# Substitution notebook: a nanobody against UPF0179 protein EF808_00125

The target was UPF0179 protein EF808_00125, an archaeal protein; the chain used may be one domain of it. The binder was a nanobody, a single antibody domain that usually grips through three loops, CDR1, CDR2 and CDR3. Both chains are numbered sequentially from their first residue.

Target sequence: MLTLIGESMAKKGMKFIFEGADNENCVKCKLRFTCSTNLEKGRVYEVIDVKKTKHYCPKEDAYVQLVEIVEPTLEMAVASRRAIEGMTFEYEPPCSRARCRYRDECVPPGVARGEKVRITRILGPLECPEGPKKRVEIVRI

Starting binder sequence: QVQLVESGGGLVQAGGSLRLSCAASGSLSSSNVMGWYRQAPGKQRELVAAIDYSGSTLYADSVKGRFTLSRDNAKNTVYLQMNSLKPEDTAVYYCNVDDDEDYWGQGTQVTVSS

Co-folded model of the target and the binder:
């Protein structure tokens, strides 16, 4: 998908969390073009190609650049019994412990409660005191 | 080397519709982006709409919901359907193809009368 981003982020392989259209790199220029209408707040995106087309924003005295982006695969921990390549499920945080060393793997950024995801790859075991888990790669569906 | 052939501009009354087309001749990669820019007198050229090879689109806020961009990859042709036209849409419209090189059409005038 296409978007406009600030030139500092316009690098192939750059990953970012979209935080809204009014951040410093996506502040609407006086021309009122949309740099972020195809994006959902809180999602992770990855720049896969940087286009030569640029737009100068006089308000910000900066360039915004047209880029091609995707939603990348994300890593998360799931219960070992669910860790099956190709399995789909609705994401729910696997536990409510706020002070867990593995929290960022169980509650990764970029996936909201109730979203459907597919396991694309099994990465390996995760030793969790709440029960056996595995690290997996997922995509949103 | 890529050449762009634009068509479909003209004069139309407010509330009317026009369809622009732009055909690219020559070889394009599957990572090309096609689109339209416009420039009104005394203003900077602005992005109107862009579409990637997969059909994903980006629109300026001023045209969203009124303009529809589509492409035919077999013909390397992009179409801009412009509905509910306003006098503020009056401009020269330029086809753009962004591939390994940046290619521009000669421009076609769109004039919307009240």
């Amino acid at each position: 998908m296409l978007t406009l981003i600030g030139e500092s982020m316009a690098k192939k392989g750059m990953k970012f969390i979209f935080e809204g259209a009014d951040n410093e790199n996506c502040v609407k220029c006086k021309l009122r073009f949309t740099c972020s209408t195809n994006l959902e707040k809180g999602r992770v995106y990855e720049v896969i190609d940087v286009k030569k087309t640029k737009h100068y924003c006089p308000k910000e005295d900066a360039y915004v650049q047209l880029v091609e982006i995707v939603e990348p695969t994300l890593e998360m921990a799931v219960a070992s019994r669910r860790a099956i390549e190709g399995m789909t499920f609705e994401y729910e945080p696997p536990c409510s412990r706020a002070r867990c060393r593995y929290r960022d793997e169980c509650v990764p950024p970029g996936v909201a409660r109730g979203e459907k995801v597919r396991i694309t790859r099994i990465l390996g075991p995760l030793e969790c005191p709440e029960g056996p888990k595995k690290r997996v790669e997922i995509v949103r569906i | 080397q890529v050449q762009l052939v634009e068509s479909g501009g003209g004069l139309v009354q407010a509330g009317g519709s026009l369809r622009l087309s732009c055909a690219a001749s020559g070889s394009l990669s599957s990572s090309n982006v096609m689109g339209w820019y416009r420039q009104a007198p005394g203003k900077q050229r602005e992005l109107v709409a862009a579409i990637d090879y997969s059909g994903s689109t980006l629109y300026a806020d001023s045209v969203k919901g009124r303009f529809t961009l589509s492409r035919d990859n077999a013909k390397n042709t992009v179409y801009l359907q412009m509905n509910s036209l306003k006098p503020e849409d009056t401009a020269v419209y330029y086809c753009n193809v962004d591939d390994d090189e940046d290619y521009w059409g000669q421009g076609t005038q769109v004039t919307v009368s009240s």

Structures and outcomes alike were computed; no laboratory binding measurement supports them. The starting nanobody could not be placed on the target with confidence, so its contacts were unknown. It served as the first working design, and each trial was compared with the working design of the moment.

## Trial 1: serine 31 to asparagine, aspartate 52 to threonine, leucine 58 to alanine

Serine 31 sits in CDR1, the other two residues in CDR2. None had a contact that could be trusted. In this model, the three substitutions together rendered the binder less sticky toward the target, and the working design stayed as it was. The new residues could not be placed reliably either. Alanine offers less greasy surface than leucine, which may have mattered, but the trial cannot separate the three changes.

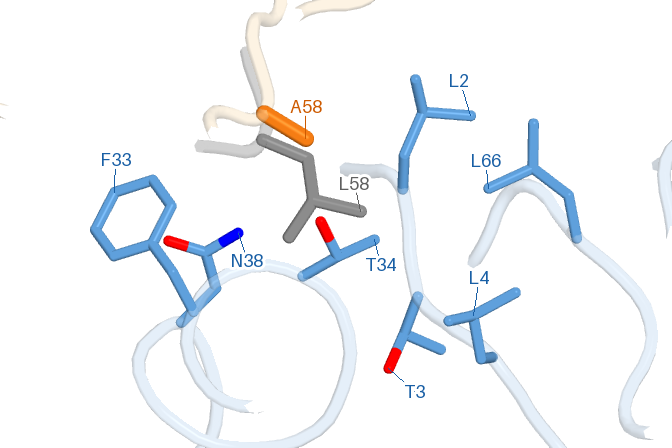
Close-up of leucine 58 to alanine, with the old side chain gray, the new one orange and target residues Leu2, Thr3, Leu4, Phe33, Thr34, Asn38 and Leu66 blue. Throughout, dashed lines are the polar contacts of just the one model drawn; only those that persist from model to model count as bonds in the text.

## Trial 2: serine 31 to asparagine

Here the CDR1 substitution was tried alone, again with no dependable contact for the old serine. With asparagine 31, the binder may well bind the target about as before, by prediction. The working design was kept. No clear contact emerged for asparagine; both side chains are small to medium, polar and uncharged, which may be why the swap was tolerated.

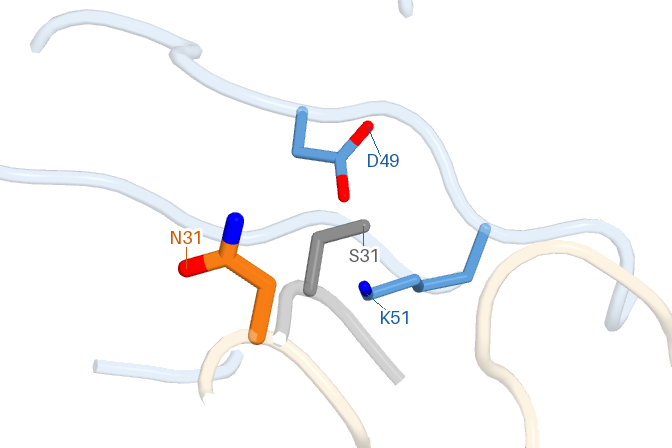
Close-up of serine 31 to asparagine, with target residues Asp49 and Lys51.

## Trial 3: leucine 58 to asparagine

Leucine 58, in CDR2, had no settled partner on the target. Model output for asparagine 58: impaired binding to the target. Leucine was retained. Asparagine's contacts were equally uncertain, but a polar amide in place of a greasy side chain may have been a poor exchange in this sequence.

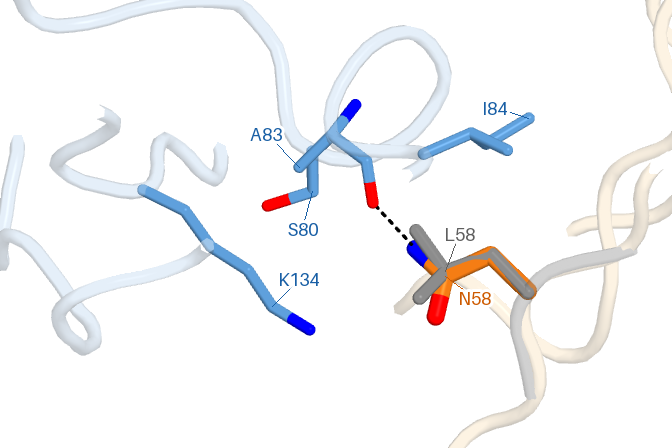
Close-up of leucine 58 to asparagine, the old binder laid onto the new pose, with target residues Ser80, Ala83, Ile84 and Lys134.

## Trial 4: serine 31 to tyrosine, aspartate 98 to leucine, aspartate 100 to serine

This set changed CDR1 once and CDR3 twice, removing two negative charges. The old residues' contacts were unresolved. Predicted affinity for the target after the three substitutions: reduced. None was carried forward. The new side chains had no reliable placement, so contacts do not explain the result. Lost negative charge is one possible cause, since the target carries many lysines and arginines.

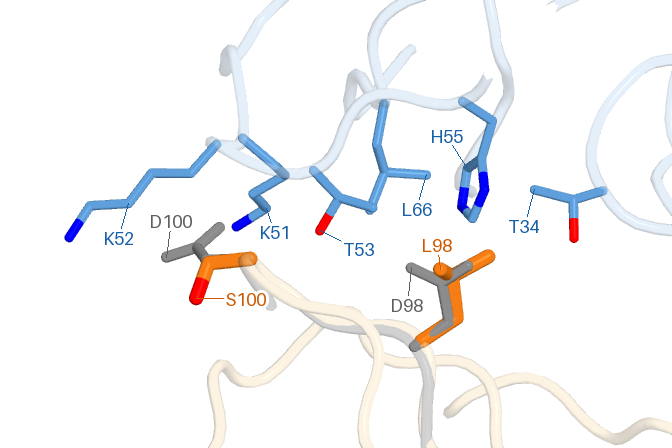
Close-up of aspartate 98 to leucine and aspartate 100 to serine, the old binder laid onto the new pose, with target residues Thr34, Lys51, Lys52, Thr53, His55 and Leu66.

## Trial 5: leucine 58 to tyrosine

This trial put a large aromatic ring at CDR2 position 58, where leucine's contacts were still unknown. Predicted affinity class for tyrosine 58: compromised. Leucine stayed. Tyrosine could not be placed with confidence, so the contacts give no explanation; its extra bulk may have been unwelcome.

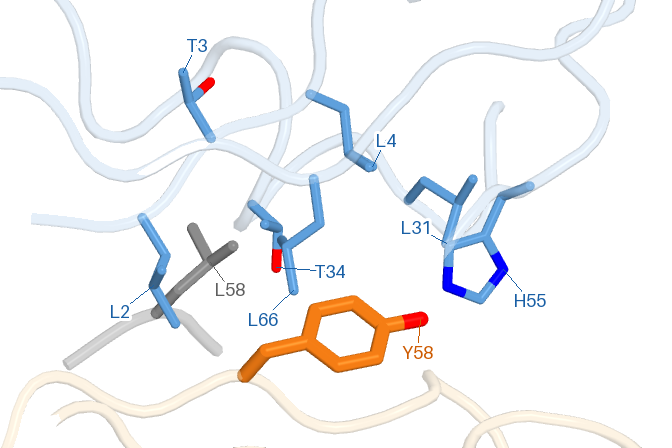
Close-up of leucine 58 to tyrosine, with target residues Leu2, Thr3, Leu4, Leu31, Thr34, His55 and Leu66.

## Trial 6: aspartate 52 to serine

Aspartate 52 is in CDR2, and its surroundings on the target were unclear. In this model, serine 52 rendered the binder stickier toward the target, and it entered the working design. Serine now rested against the target's Leu2. A small, uncharged side chain probably suits that greasy neighbor better than a charged carboxylate.

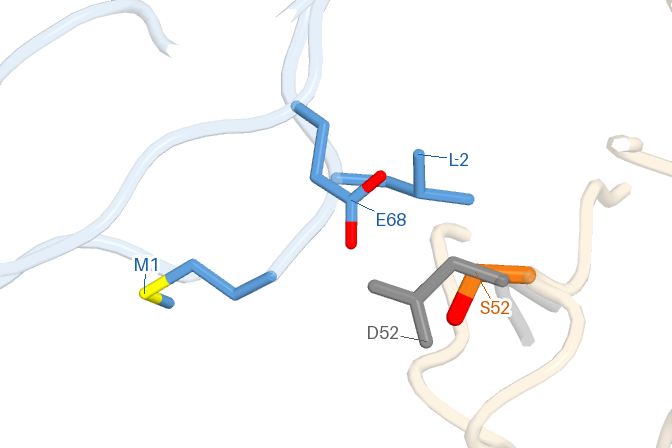
Close-up of aspartate 52 to serine, with target residues Met1, Leu2 and Glu68.

## Trial 7: serine 31 to glutamate, serine 52 to lysine, aspartate 98 to tyrosine

In the working design, the backbone of serine 31 hydrogen-bonded to Lys51, and serine 52 lay against Leu2. Aspartate 98, in CDR3, did the most: it lay along Lys51 and Lys52 and hydrogen-bonded to Thr53 and to the backbone of Lys52 and Thr53. With all three replaced, the binder may well bind the target far less avidly, by prediction. The working design was unchanged. No replacement had a trustworthy contact. Losing aspartate's negative charge beside two lysines is a likely contributor, though the trial does not isolate it.

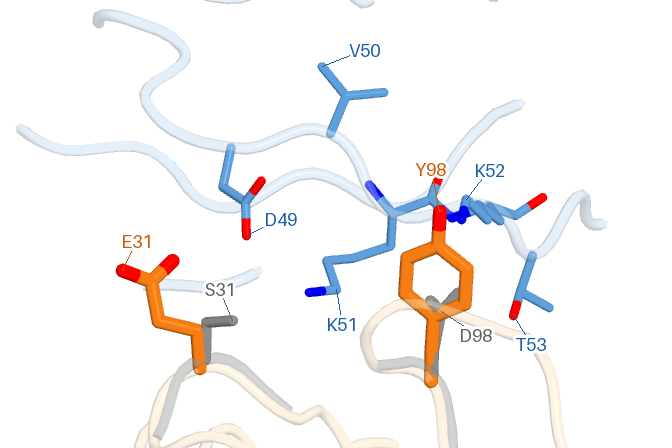
Close-up of aspartate 98 to tyrosine and serine 31 to glutamate, the variant laid onto the earlier design's pose, with target residues Asp49, Val50, Lys51, Lys52 and Thr53.

## Trial 8: serine 31 to aspartate, serine 52 to valine, leucine 58 to tryptophan

Serines 31 and 52 had the contacts just described, while leucine 58 nestled against Leu2, Thr3 and Leu4. Model output for this trio: severely impaired binding to the target. All three original residues were kept. The new contacts could not be resolved. Tryptophan is greasy like leucine but much larger, so crowding is plausible, without being separable from the other changes.

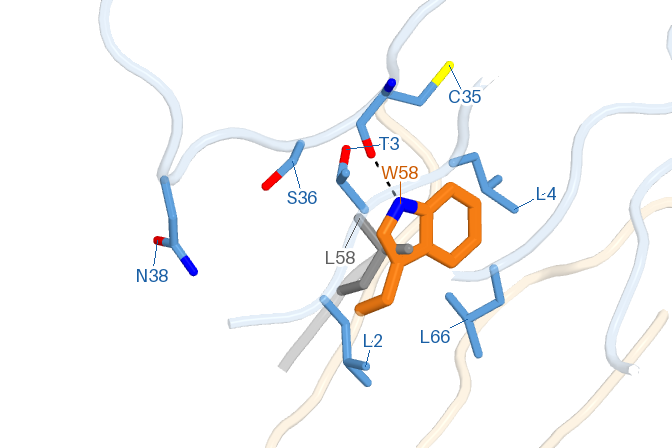
Close-up of leucine 58 to tryptophan, with target residues Leu2, Thr3, Leu4, Cys35, Ser36, Asn38 and Leu66.

## Trial 9: serine 56 to isoleucine, leucine 58 to lysine

Serine 56, in CDR2, hydrogen-bonded to the backbone of Leu2; leucine 58 covered Leu2, Thr3 and Leu4. Predicted affinity for the target after the paired change: greatly reduced. Neither substitution was adopted, and neither new residue was placed confidently. Isoleucine's side chain cannot hydrogen-bond, and lysine puts a charge where leucine had met greasy neighbors; either could have hurt.

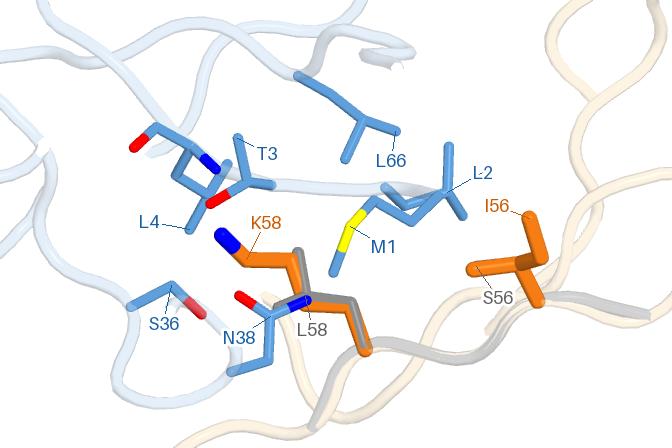
Close-up of leucine 58 to lysine and serine 56 to isoleucine, the variant laid onto the earlier design's pose, with target residues Met1, Leu2, Thr3, Leu4, Ser36, Asn38 and Leu66.

## Trial 10: valine 33 to phenylalanine, leucine 58 to glutamate

Valine 33, in CDR1, touched Leu2 and Lys51, and leucine 58 kept its place over Leu2, Thr3 and Leu4. Predicted affinity class for the pair: badly compromised. The working design stood. Neither new side chain had a dependable contact. Glutamate's charge fits poorly among greasy residues, and phenylalanine is bulkier than valine, but the two effects cannot be told apart.

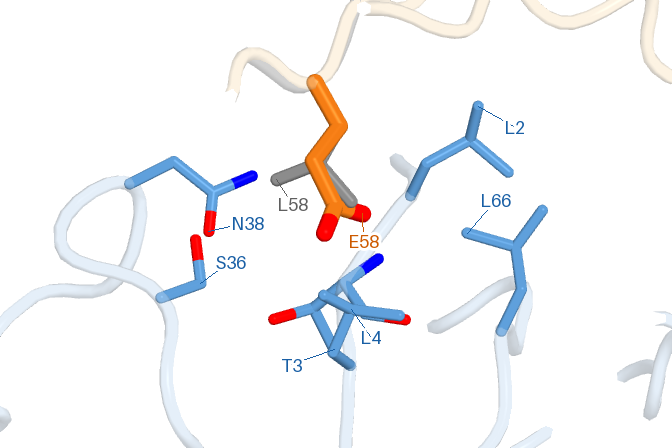
Close-up of leucine 58 to glutamate, the variant laid onto the earlier design's pose, with target residues Leu2, Thr3, Leu4, Ser36, Asn38 and Leu66.

## Trial 11: serine 56 to tyrosine, asparagine 96 to glutamine

Serine 56 hydrogen-bonded to the backbone of Leu2, and asparagine 96, in CDR3, to Thr53. In this model, the double change rendered the binder far less sticky toward the target, so both original residues remained. No reliable contacts replaced theirs. Both new side chains are larger, which may have disturbed a close fit.

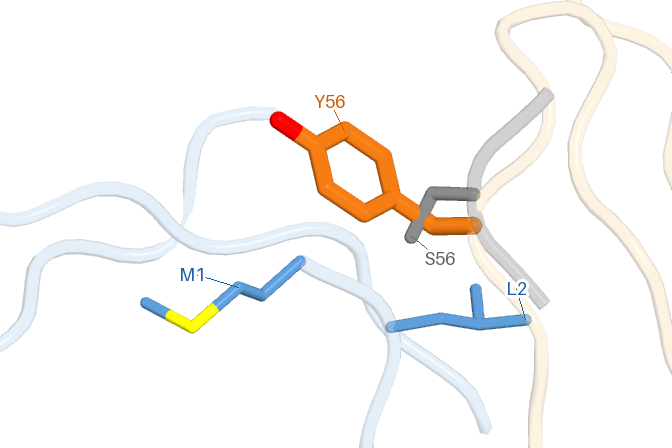
Close-up of serine 56 to tyrosine, with target residues Met1 and Leu2.

## Trial 12: tyrosine 59 to isoleucine, aspartate 102 to glutamine

Tyrosine 59, in CDR2, had no steady contact with the target, while aspartate 102, in CDR3, hydrogen-bonded to Thr53. With both replaced, the binder may well bind the target more avidly, by prediction, and both substitutions joined the working design. The binder shifted on the target. Isoleucine 59 gained hydrogen bonds to Thr34 through its backbone, and glutamine 102 kept the bond to Thr53 while also lying against Lys52. Glutamine's greater length may help it reach both, but the credit remains shared.

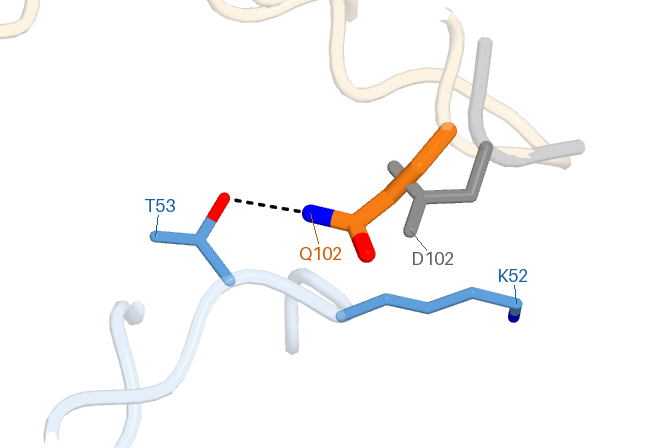
Close-up of aspartate 102 to glutamine, with target residues Lys52 and Thr53.

## Trial 13: serine 31 to asparagine

This swap was now tried in the shifted pose, where the backbone of serine 31 still hydrogen-bonded to Lys51. Model output for asparagine 31: essentially unaltered binding to the target. Serine was kept. The backbone bond to Lys51 survived, as might be expected when only the side chain changes. A backbone hydrogen bond from aspartate 98 to Lys51 disappeared, apparently at little cost.

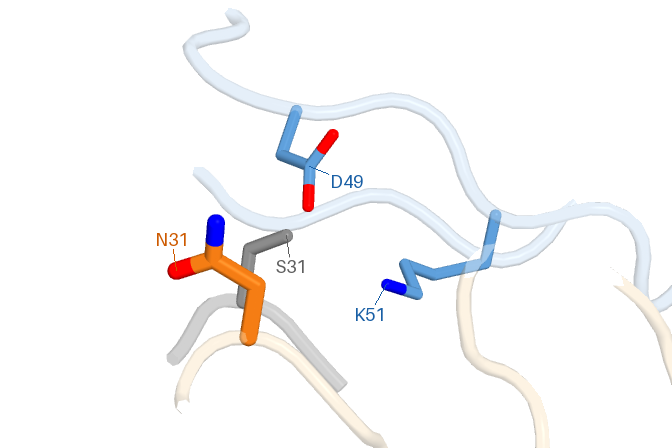
Close-up of serine 31 to asparagine, with target residues Asp49 and Lys51.

## Trial 14: serine 56 to asparagine, aspartate 100 to glycine

Serine 56 now touched Met1 as well as hydrogen-bonding to the backbone of Leu2. Aspartate 100, in CDR3, hydrogen-bonded to Lys52 through its backbone. Predicted affinity for the target after both changes: reduced. Neither was retained. Asparagine still met Met1 but lost the bond to Leu2, and glycine 100 only grazed Lys52. The lost bonds may explain the decline, without showing which substitution mattered more.

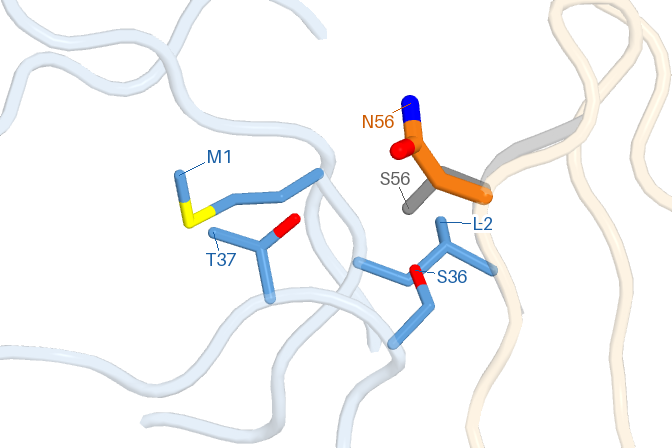
Close-up of serine 56 to asparagine, with target residues Met1, Leu2, Ser36 and Thr37.

## Trial 15: serine 52 to threonine, isoleucine 59 to tyrosine, glutamine 102 to aspartate

Serine 52 lay against Leu2, isoleucine 59 held Thr34 through its backbone, and glutamine 102 engaged Lys52 and Thr53. Predicted affinity class for the trio: compromised. The working design kept all three of its residues. The binder shifted again: threonine still met Leu2, but tyrosine lost the Thr34 bonds and aspartate 102 kept only Thr53. Framework glutamine 44 gained contacts with the target's Tyr56 and Tyr63, evidently not enough to compensate. Aspartate's shorter side chain may account for the lost Lys52 contact.

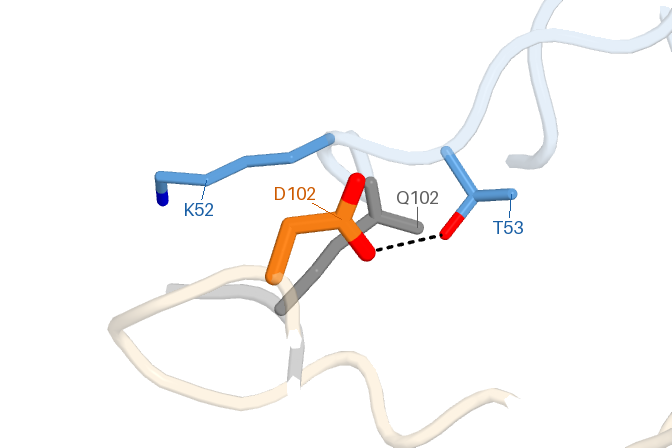
Close-up of glutamine 102 to aspartate, with target residues Lys52 and Thr53.

## Trial 16: serine 56 to glutamine

Serine 56 was changed alone, from its position touching Met1 and bonded to the backbone of Leu2. In this model, glutamine 56 rendered the binder less sticky toward the target, and serine stayed. Glutamine still lay against Met1, but the Leu2 bond was gone. The longer side chain may be too large for serine's place.

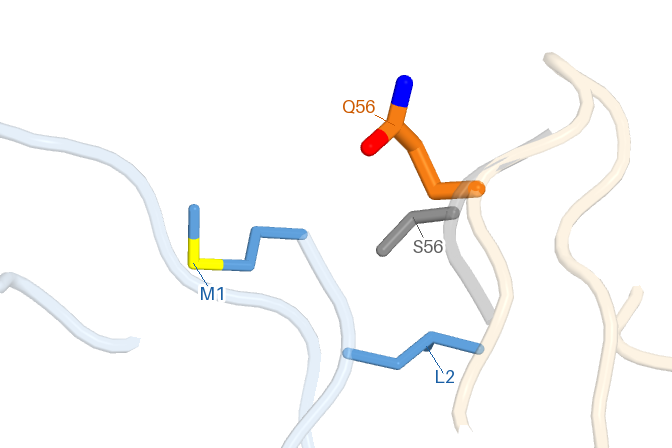
Close-up of serine 56 to glutamine, with target residues Met1 and Leu2.

## Trial 17: serine 31 to asparagine, alanine 50 to leucine, leucine 58 to asparagine

Serine 31 offered its backbone bond to Lys51; alanine 50, in CDR2, made only slight contact with Leu2 and Leu66; leucine 58 lay against Thr3, Leu4 and Cys35. With all three replaced, the binder may well bind the target more avidly, by prediction, and all three were carried forward. Asparagine 31 kept the Lys51 bond and added one to Asp49. Leucine 50 settled firmly against Leu2 and Leu66, while asparagine 58 hydrogen-bonded to the backbone of Leu2 and Phe33. Serine 56 lost its Leu2 bond. Leucine 50's larger greasy surface plausibly helped, perhaps by making asparagine 58 acceptable, but no trial isolated it.

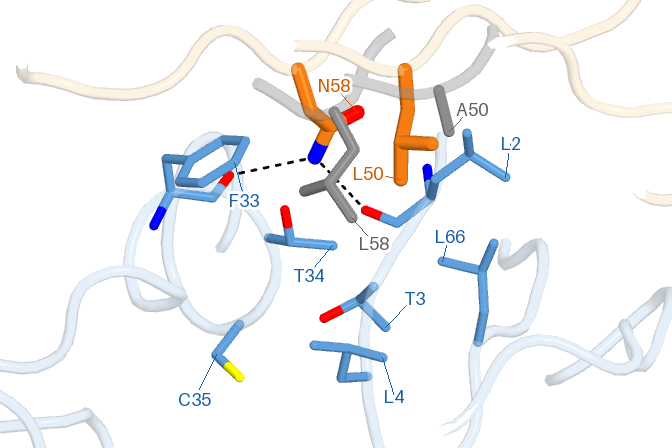
Close-up of leucine 58 to asparagine and alanine 50 to leucine, with target residues Leu2, Thr3, Leu4, Phe33, Thr34, Cys35 and Leu66.

## The best design

The working design after trial 17 was the overall best, predicted to bind far better than the start. It carries asparagine 31, leucine 50, serine 52, asparagine 58, isoleucine 59 and glutamine 102. Its modelled interface is only moderately confident.

Final binder sequence: QVQLVESGGGLVQAGGSLRLSCAASGSLSSNNVMGWYRQAPGKQRELVALISYSGSTNIADSVKGRFTLSRDNAKNTVYLQMNSLKPEDTAVYYCNVDDDEQYWGQGTQVTVSS

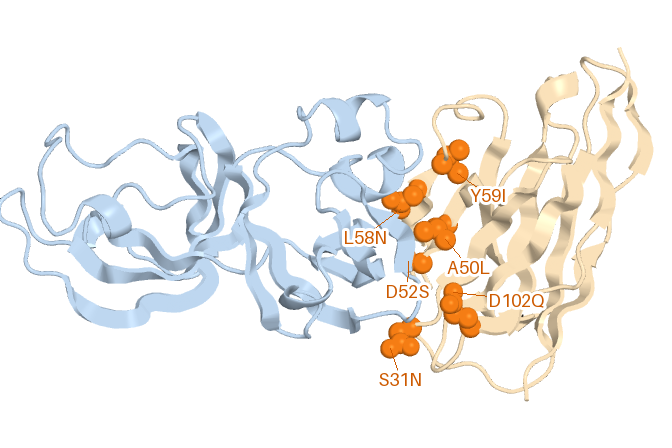
The whole final complex, with the target pale blue, the binder pale orange and the side chains that differ from the start shown as orange spheres.

## What this target wants from a binder

The predictions favor a greasy CDR2 contact with the target's Leu2 and Leu66, supplied by leucine 50, with small, uncharged serine 52 beside it. Serine 52 has the firmest support, because its gain over aspartate was seen alone; lysine, valine and threonine there appeared only in losing combinations.

Position 58 depends on its surroundings. Asparagine lost alone in the starting design, yet featured in the best one alongside leucine 50. Alanine, tyrosine, tryptophan, lysine and glutamate all accompanied declines, though only tyrosine was tested alone. Serine is the safer choice at 56: glutamine lost alone, and the other replacements lost in company.

In CDR3, the predictions favor keeping aspartate 98, whose negative charge suits Lys51 and Lys52; both replacements lost, though never alone. Glutamine 102 adds contact with Lys52 and Thr53, so not every position facing the lysines needs a charge. Position 31 tolerates serine or asparagine, while larger or charged side chains there came only with losses in mixed trials.

The framework helps too. Glutamate 46 and aspartate 61 form modelled salt bridges with Lys30 and Arg32, and leucine 47 and alanine 60 meet Phe33. These residues were never varied, so keeping them is a reasonable inference from contacts, not a tested lesson. Above all, the predictions advise against charge or excess bulk in the CDR2 contact with Leu2, and against giving up aspartate 98 beside the lysines.